# Nanobody changes against a Pseudomonas N-acetyltransferase domain-containing protein

The target is an N-acetyltransferase domain-containing protein from Pseudomonas.

Target sequence: MLALHTEQLYFRTMVESDWPLFLRLHSEPQTMQFVFGEIAEEQIRKGFDHRLPAWTPQSEHWLCLVVVDKASEQELGVSGFRILSPGHAEVGTLLLPEFQGKGFGTESRRAIIDYAAAIGLESLESTVTDGNIASCKVLEKCGFVFERRVPHAYQIGDQWFDDLIYQLRLT

Starting nanobody: EVQLVESGGGLVQAGGSLRLSCVASGINVGRSKIAWYRQPPGNERDWVATIDDFWINYADSVKGRFTVSRDNAKNTLYLQMNSLEPEDTATYYCWDRYYNIWGQGTLVTVSS

In silico complex, binder last:
């Protein structure tokens, strides 16, 4: 059993009954405006199912943890990472709109970083769509450093979007 | 030692189909964010499609005609191109975002 806590949060593995939360996180326009735009529910379900098997450092799927507020027992979103290569992972966090901008993103990210370090990862990466100032600030508060821009990473309608890649060394 | 190798390009009549392959070594396509780009003759390199985990996104110009898929057992990414038009003539590249590594490209020529 995963024992991951912060001052205000605890984290648990995602289970089948978390489907409504996962669906909402990936269907909310405010949450998804800087990720992929609209995603068909069938694709969201495949992503959900892919994350349900028990995770180990050898897993190819995301470690996907439900972020829970200790005081209210409200489920705020998901956070975790996937191993890209030995010692290196990509981190990601999605919070429901009503819980954004309240410090939960930063607190959650710090917990994920501490866990990644504890299991021996050497570095982390995170991708943010250019213009997502809030996510960039969370990364900077957590010690991530801008590495590079990926021009024209996505197109939604007639608008092109760049991705920003941030890196963090763990020591 | 990270490599991406594209293949499957060639000459095809307008309205035809081709399937491109991108074989990876030194990285795991199931864990990667990989994109297809294309460079038309004399032009800048344009984004075509990206696959990240279960998410697939396409440029508007190719939606409905091109399909990206992945075979993790073969460590290979595919681009199925249907209803090809002369404007699809380009060198097609796969690109791994994490390693910032490009393949050598494979040329697709669509004749009218």
């Amino acid at each position: 059993m995963l024992a991951l806590h912060t001052e205000q949060l605890y984290f648990r593995t995602m289970v089948e009954s978390d489907w409504p939360l996962f669906l909402r996180l990936h269907s909310e326009p405010q949450t998804m405006q800087f990720v992929f735009g609209e995603i068909a529910e069938e694709q969201i379900r495949k992503g959900f199912d892919h994350r349900l098997p028990a995770w180990t450092p050898q897993s190819e799927h995301w470690l996907c943890l439900v972020v829970v507020d200790k005081a209210s027992e409200q489920e705020l979103g998901v956070s975790g990472f996937r191993i890209l290569s030995p010692g290196h992972a990509e981190v990601g966090t999605l919070l429901l709109p009503e819980f954004q901008g309240k410090g939960f993103g930063t607190e959650s990210r710090r917990a994920i970083i501490d866990y990644a370090a504890a299991i021996g990862l050497e570095s982390l990466e995170s991708t943010v769509t250019d213009g997502n100032i809030a996510s960039c600030k969370v990364l900077e508060k957590c010690g991530f450093v801008f590495e590079r821009r990926v021009p024209h990473a996505y197109q939604i309608g007639d608008q092109w979007f760049d991705d920003l890649i941030y890196q963090l060394r763990l020591t | 030692e990270v490599q991406l190798v594209e293949s499957g390009g060639g000459l095809v009549q307008a309205g035809g189909s081709l399937r491109l392959s991108c074989v990876a070594s030194g990285i795991n396509v199931g864990r990667s964010k990989i994109a297809w780009y294309r460079q038309p003759p004399g032009n800048e390199r344009d984004w075509v499609a990206t696959i990240d985990d279960f998410w697939i996104n396409y440029a508007d110009s190719v939606k409905g005609r091109f399909t990206v898929s992945r075979d993790n057992a073969k460590n290979t990414l595919y681009l199925q191109m249907n209803s090809l038009e002369p404007e699809d003539t380009a060198t097609y590249y796969c690109w791994d975002r994490y390693y910032n590594i490009w393949g050598q490209g494979t040329l697709v020529t669509v004749s009218s």

All structures, and every gain, loss or tie described here, are computed estimates rather than measurements.

## W55Y

The W55Y mutant, in CDR2, scores about level with the starting nanobody, which remains the working design. Tyrosine lies against the target's H26, F36 and I39 just as tryptophan does, so the smaller aromatic side chain appears sufficient for this largely nonpolar patch.

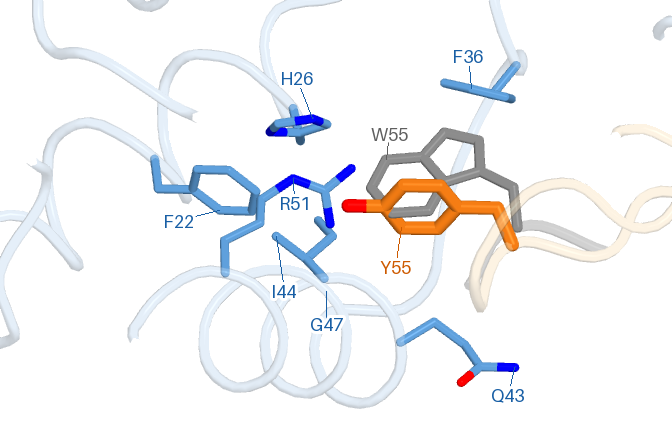
W55Y is shown with the old side chain in gray, the new one in orange and target residues, including H26, F36 and I44, in blue. Each close-up shows one of several predicted models, with close polar atoms joined by dashes; the text follows the consensus of the predictions, so the two can differ.

## N28L

N28L in CDR1 makes little predicted difference and is not kept. Leucine cannot reproduce asparagine's hydrogen bond to target E60 and finds no lasting partner. Elsewhere, binder Y37 and Y98 gain hydrogen bonds while W47 loses touch with target A153. The E60 bond may be dispensable, or these shifts may offset its loss.

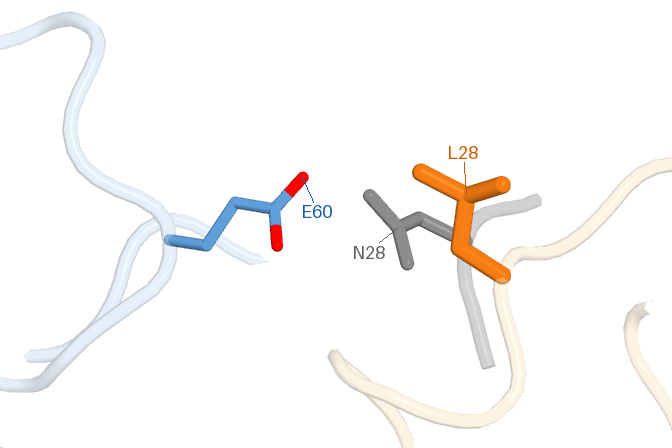
N28L is shown beside target E60.

## Y98H

With Y98H in CDR3, the nanobody is predicted to bind more tightly, and this mutant becomes the working design. Tyrosine rests against target L84, H88 and E125 and hydrogen-bonds to H88. Histidine stays against L84 and H88 but bonds to S85 and E125 instead. Its compact ring, with nitrogens that can donate or accept hydrogen bonds, probably suits these polar neighbors better.

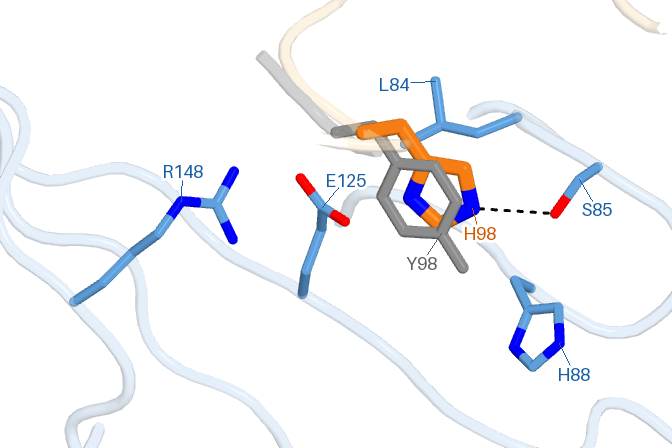
Y98H is shown with target L84, S85, H88 and E125.

## F54G and Y99L

Combining F54G in CDR2 with Y99L in CDR3 is computed to be strongly unfavorable, and both are dropped. Glycine gives up phenylalanine's contact with target K46, and leucine loses tyrosine's glancing contact with target S85. Removing a large ring and making CDR2 more flexible is a plausible cause, but neither change is tested alone.

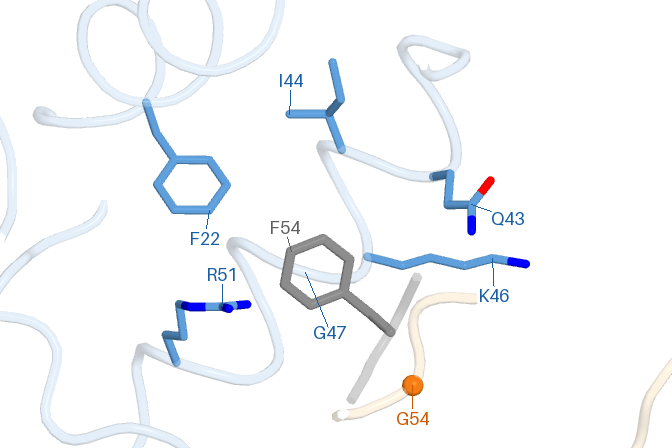
F54G is shown with target F22, Q43, K46 and R51.

## A59G

A59G in CDR2 is computed to be neutral, so alanine stays. Alanine has no consistent contact with the target, and glycine only grazes target Q155. The methyl group seems to contribute little.

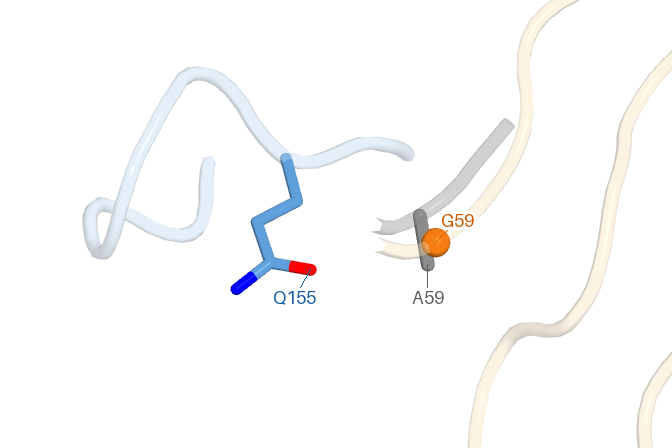
A59G is shown beside target Q155.

## D53S

The CDR2 mutant D53S is predicted to bind more weakly and is discarded. Aspartate forms a salt bridge with target R51, whereas serine makes a hydrogen bond to target H50. A neutral hydroxyl is apparently a poor substitute for a negative charge facing the arginine.

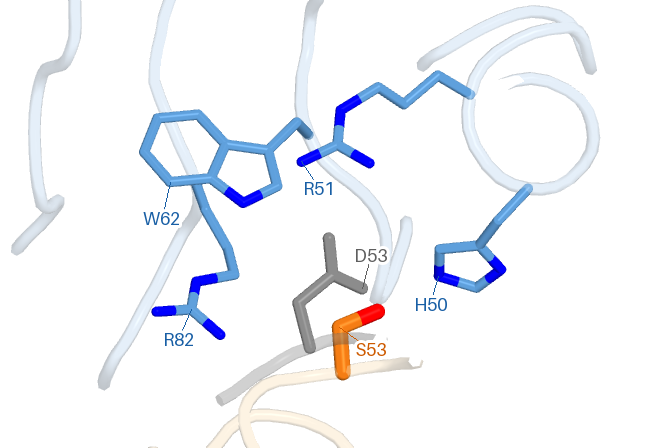
D53S is shown with target H50, R51, W62 and R82.

## D53G and R97F

A mutant carrying D53G in CDR2 and R97F in CDR3 scores below the working design and is set aside. Glycine loses the salt bridge to target R51. Phenylalanine keeps the backbone hydrogen bond to target R148 but trades arginine's salt bridge with target D163 for nonpolar contact with V150. Binder K33 takes over the pairing with D163. Since losing D53 is already unfavorable in D53S, the effect of R97F itself is unclear.

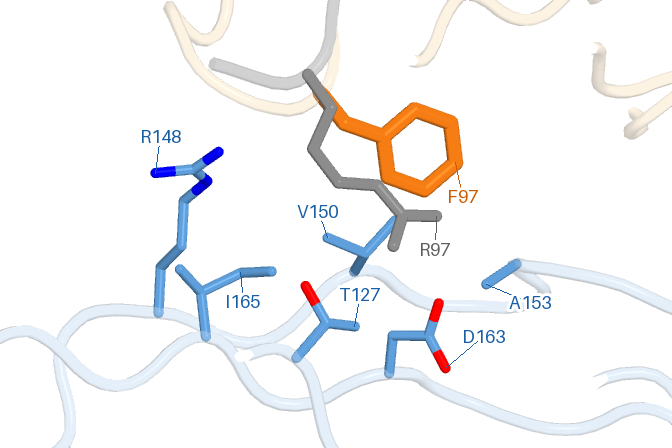
R97F is shown with target R148, V150 and D163.

## F54M

F54M in CDR2 roughly ties with the working design, which keeps phenylalanine. Methionine preserves the contact with target K46 and also reaches G47 and H50. A flexible hydrophobic chain seems able to stand in for the ring here, though the wider contact brings no clear benefit.

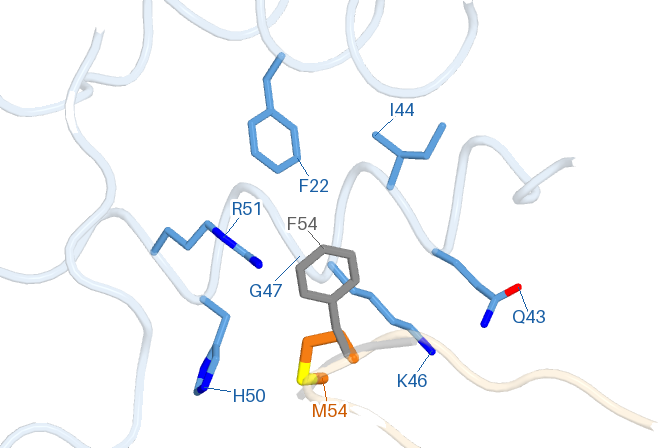
F54M is shown with target K46, G47 and H50.

## D52Y and W55L

Together, the CDR2 changes D52Y and W55L make the nanobody less likely to bind, by the model, and neither is retained. Tyrosine leans on target F36 in place of aspartate's salt bridge to R82. Leucine keeps tryptophan's contacts with target I39 and Q43, loses H26 and I44, and adds F36. The missing charge pair is a reasonable suspect, although the two effects cannot be separated.

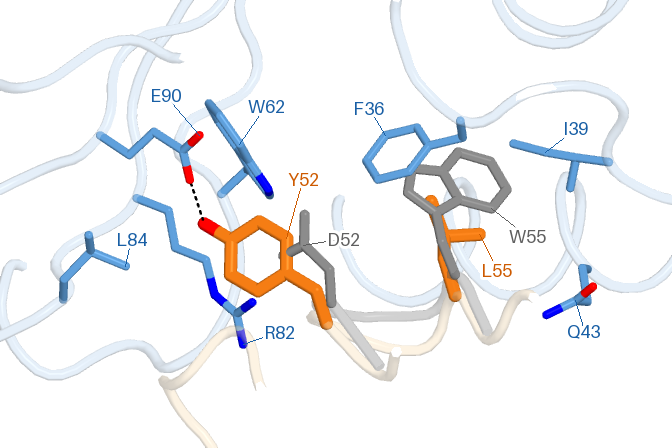
W55L and D52Y are shown with target F36, I39, Q43 and R82.

## N57D

Predicted binding is essentially unchanged by N57D in CDR2, and asparagine stays. Both side chains sit against target F36. They are similar in shape and the added charge gains no partner, which may explain the tie.

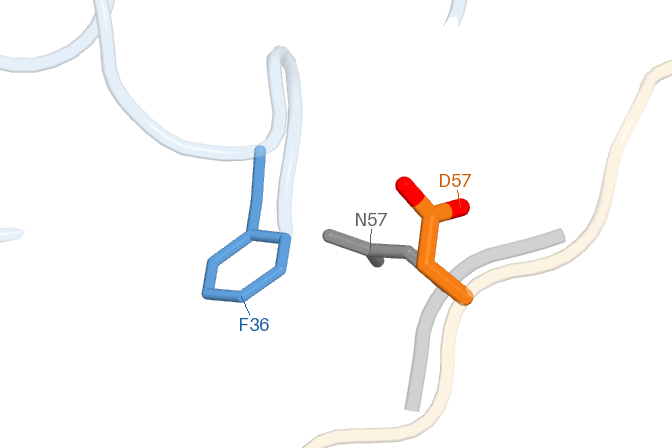
N57D is shown beside target F36.

## W55V and A59L

Pairing W55V with A59L, both in CDR2, is computed to be favorable, and both join Y98H in the working design. Tryptophan covers target H26, I39, Q43 and I44, while the smaller valine settles on F36 and I39. Binder F54 now reaches H26 and I44, perhaps using the vacated room. At position 59, leucine extends to target W160, which alanine does not touch, and binder K33 also gains a salt bridge to target D163. Better hydrophobic fit at either changed position could account for the result.

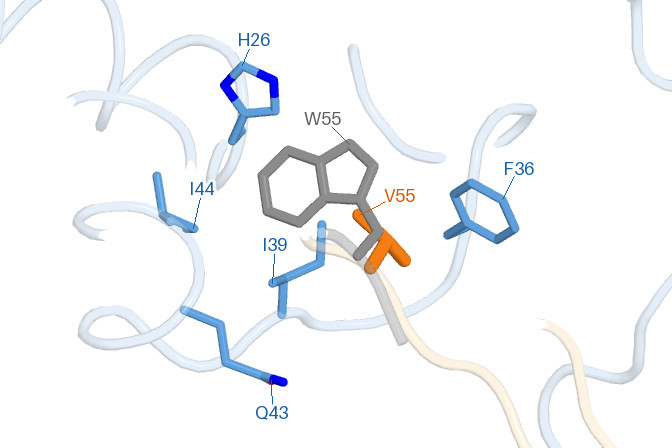
W55V is shown with target H26, F36, I39, Q43 and I44.

## V55S

V55S scores far below the new working design, so valine is retained. Valine sits against target F36 and I39, but with serine the model cannot place the nanobody reliably, leaving no new contacts to interpret. A small polar group is probably ill suited to a patch that accommodates the nonpolar surfaces of tryptophan, tyrosine and valine.

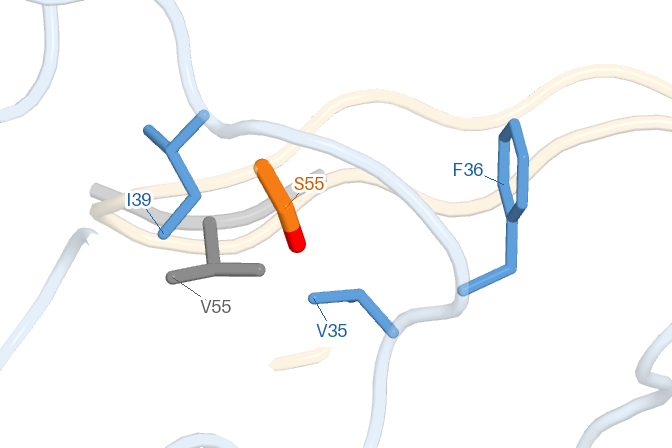
V55S is shown with target V35, F36 and I39.

## F54L and I56E

The CDR2 double mutant F54L with I56E is predicted to bind more weakly and is not carried forward. In the working design, F54 nestles among target F22, H26, I39, Q43, I44, G47 and R51, of which leucine retains only H26 and G47. Binder position 56 merely brushes target Q43 as either isoleucine or glutamate. Poorer filling of the site around position 54 is the more visible explanation, but the new charge may also matter.

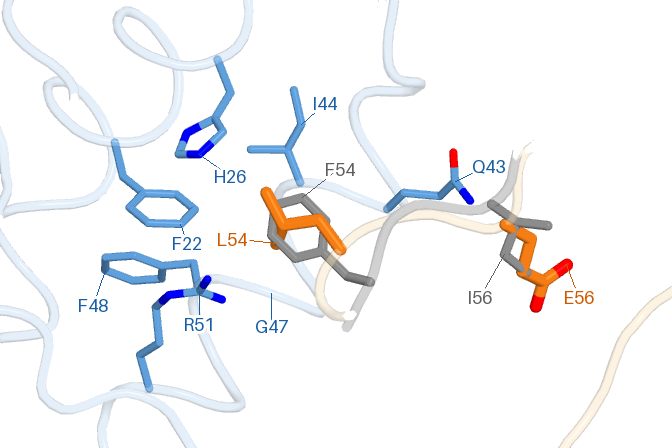
F54L and I56E are shown with target F22, H26, Q43 and G47.

## N100W

N100W in CDR3 scores on a par with the working design and is left out. Tryptophan keeps asparagine's contact with target R148 and adds V150. Nearby charges rearrange: binder K33 switches from target D163 to E90, and binder R97 loses its bridge to E90. The larger side chain offers no evident net gain.

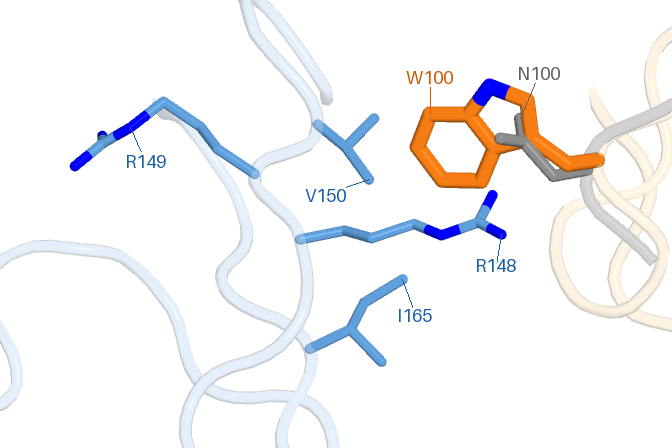
N100W is shown with target R148, R149, V150 and I165.

## D52N

By the model, the CDR2 mutant D52N is much less likely to bind, and aspartate stays. The salt bridge to target R82 becomes a hydrogen bond, while binder Y99 replaces H98 in bonding to target S85. Because asparagine has nearly the shape of aspartate but no charge, the result suggests that the charge itself matters here.

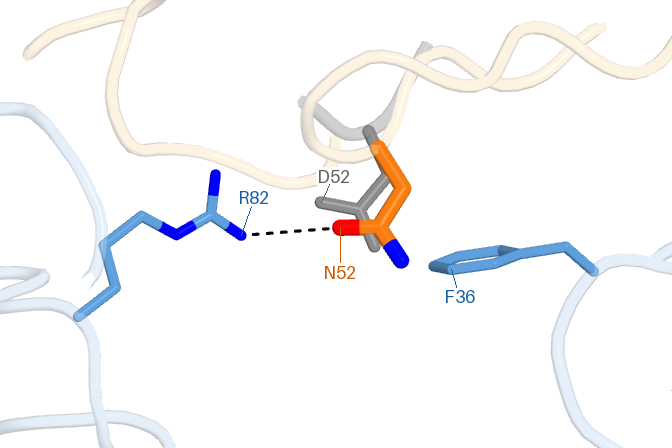
D52N is shown with target F36 and R82.

## L59H and Y99F

L59H in CDR2 plus Y99F in CDR3 is computed to be highly unfavorable, and the working design stands. Histidine keeps leucine's contact with target W160 and adds a hydrogen bond to Q155. Tyrosine skims target L84 and S85, phenylalanine only S85. Binder H98 loses its bond to S85, and binder R97 exchanges target E125 for D163. These modest shifts do not explain so large a drop or show which change causes it.

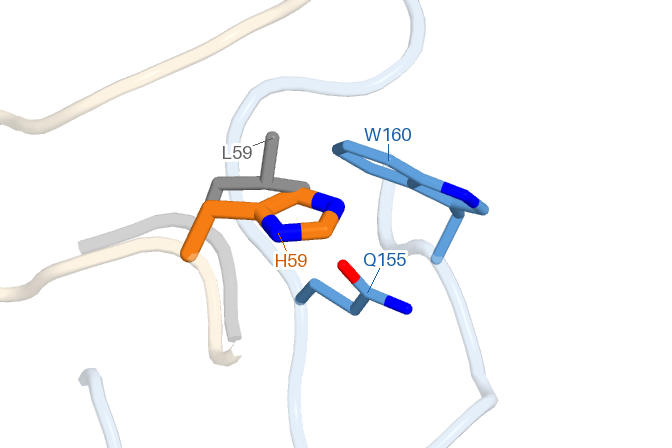
L59H is shown with target Q155 and W160.

## K33R

The CDR1 mutant K33R scores above the working design and replaces it. Arginine preserves lysine's salt bridge to target D163 and also lies against target F36, while the backbone of binder F54 gains a hydrogen bond to target Q43. The broad, flat guanidinium group probably helps by serving an acidic and an aromatic neighbor at once.

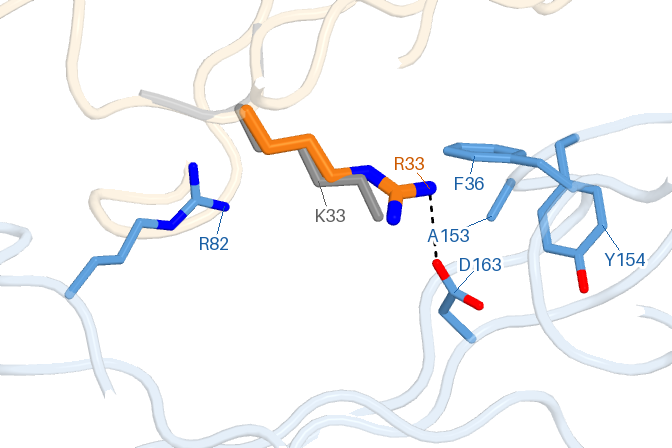
K33R is shown with target F36, R82 and D163.

## The design with K33R, W55V, A59L and Y98H

The best design overall carries these four changes. It scores far above the starting nanobody, and its interface is predicted with confidence.

Final sequence: EVQLVESGGGLVQAGGSLRLSCVASGINVGRSRIAWYRQPPGNERDWVATIDDFVINYLDSVKGRFTVSRDNAKNTLYLQMNSLEPEDTATYYCWDRHYNIWGQGTLVTVSS

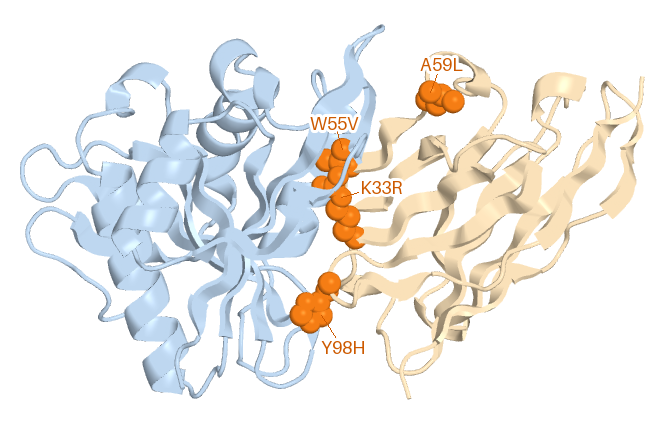
The whole final complex is shown with the target in pale blue, the binder in pale orange and the side chains that differ from the start as orange spheres.

## What the predictions favor against this target

The predictions favor a CDR2 that combines negative charge with hydrophobic contact. Binder D52 and D53 pair with target R82 and R51, respectively, and neutral replacements are unfavorable, especially D52N. Binder position 54 suits a large hydrophobic side chain against the target's helices, with phenylalanine retained and methionine comparable in an earlier background. Position 55 needs nonpolar surface facing target F36 and I39. Valine serves there when accompanied by leucine at 59, which reaches target W160.

Outside CDR2, the model prefers arginine at binder position 33, beside target D163 and F36, and histidine at 98, bonded to target S85 and E125. Binder W47 covers target A153 to Q155 and W160, and binder W95 meets target V150, though neither is varied. Binder R97 bridges target E90 and E125 in the final model but is never changed alone.

The clearest changes to avoid are removing either CDR2 acid at 52 or 53 and placing a small polar residue at 55. Shrinking F54 to glycine or leucine and replacing Y99 also call for caution, although that evidence comes only from double mutants. The single changes N28L, N57D and N100W leave predicted binding about where it is.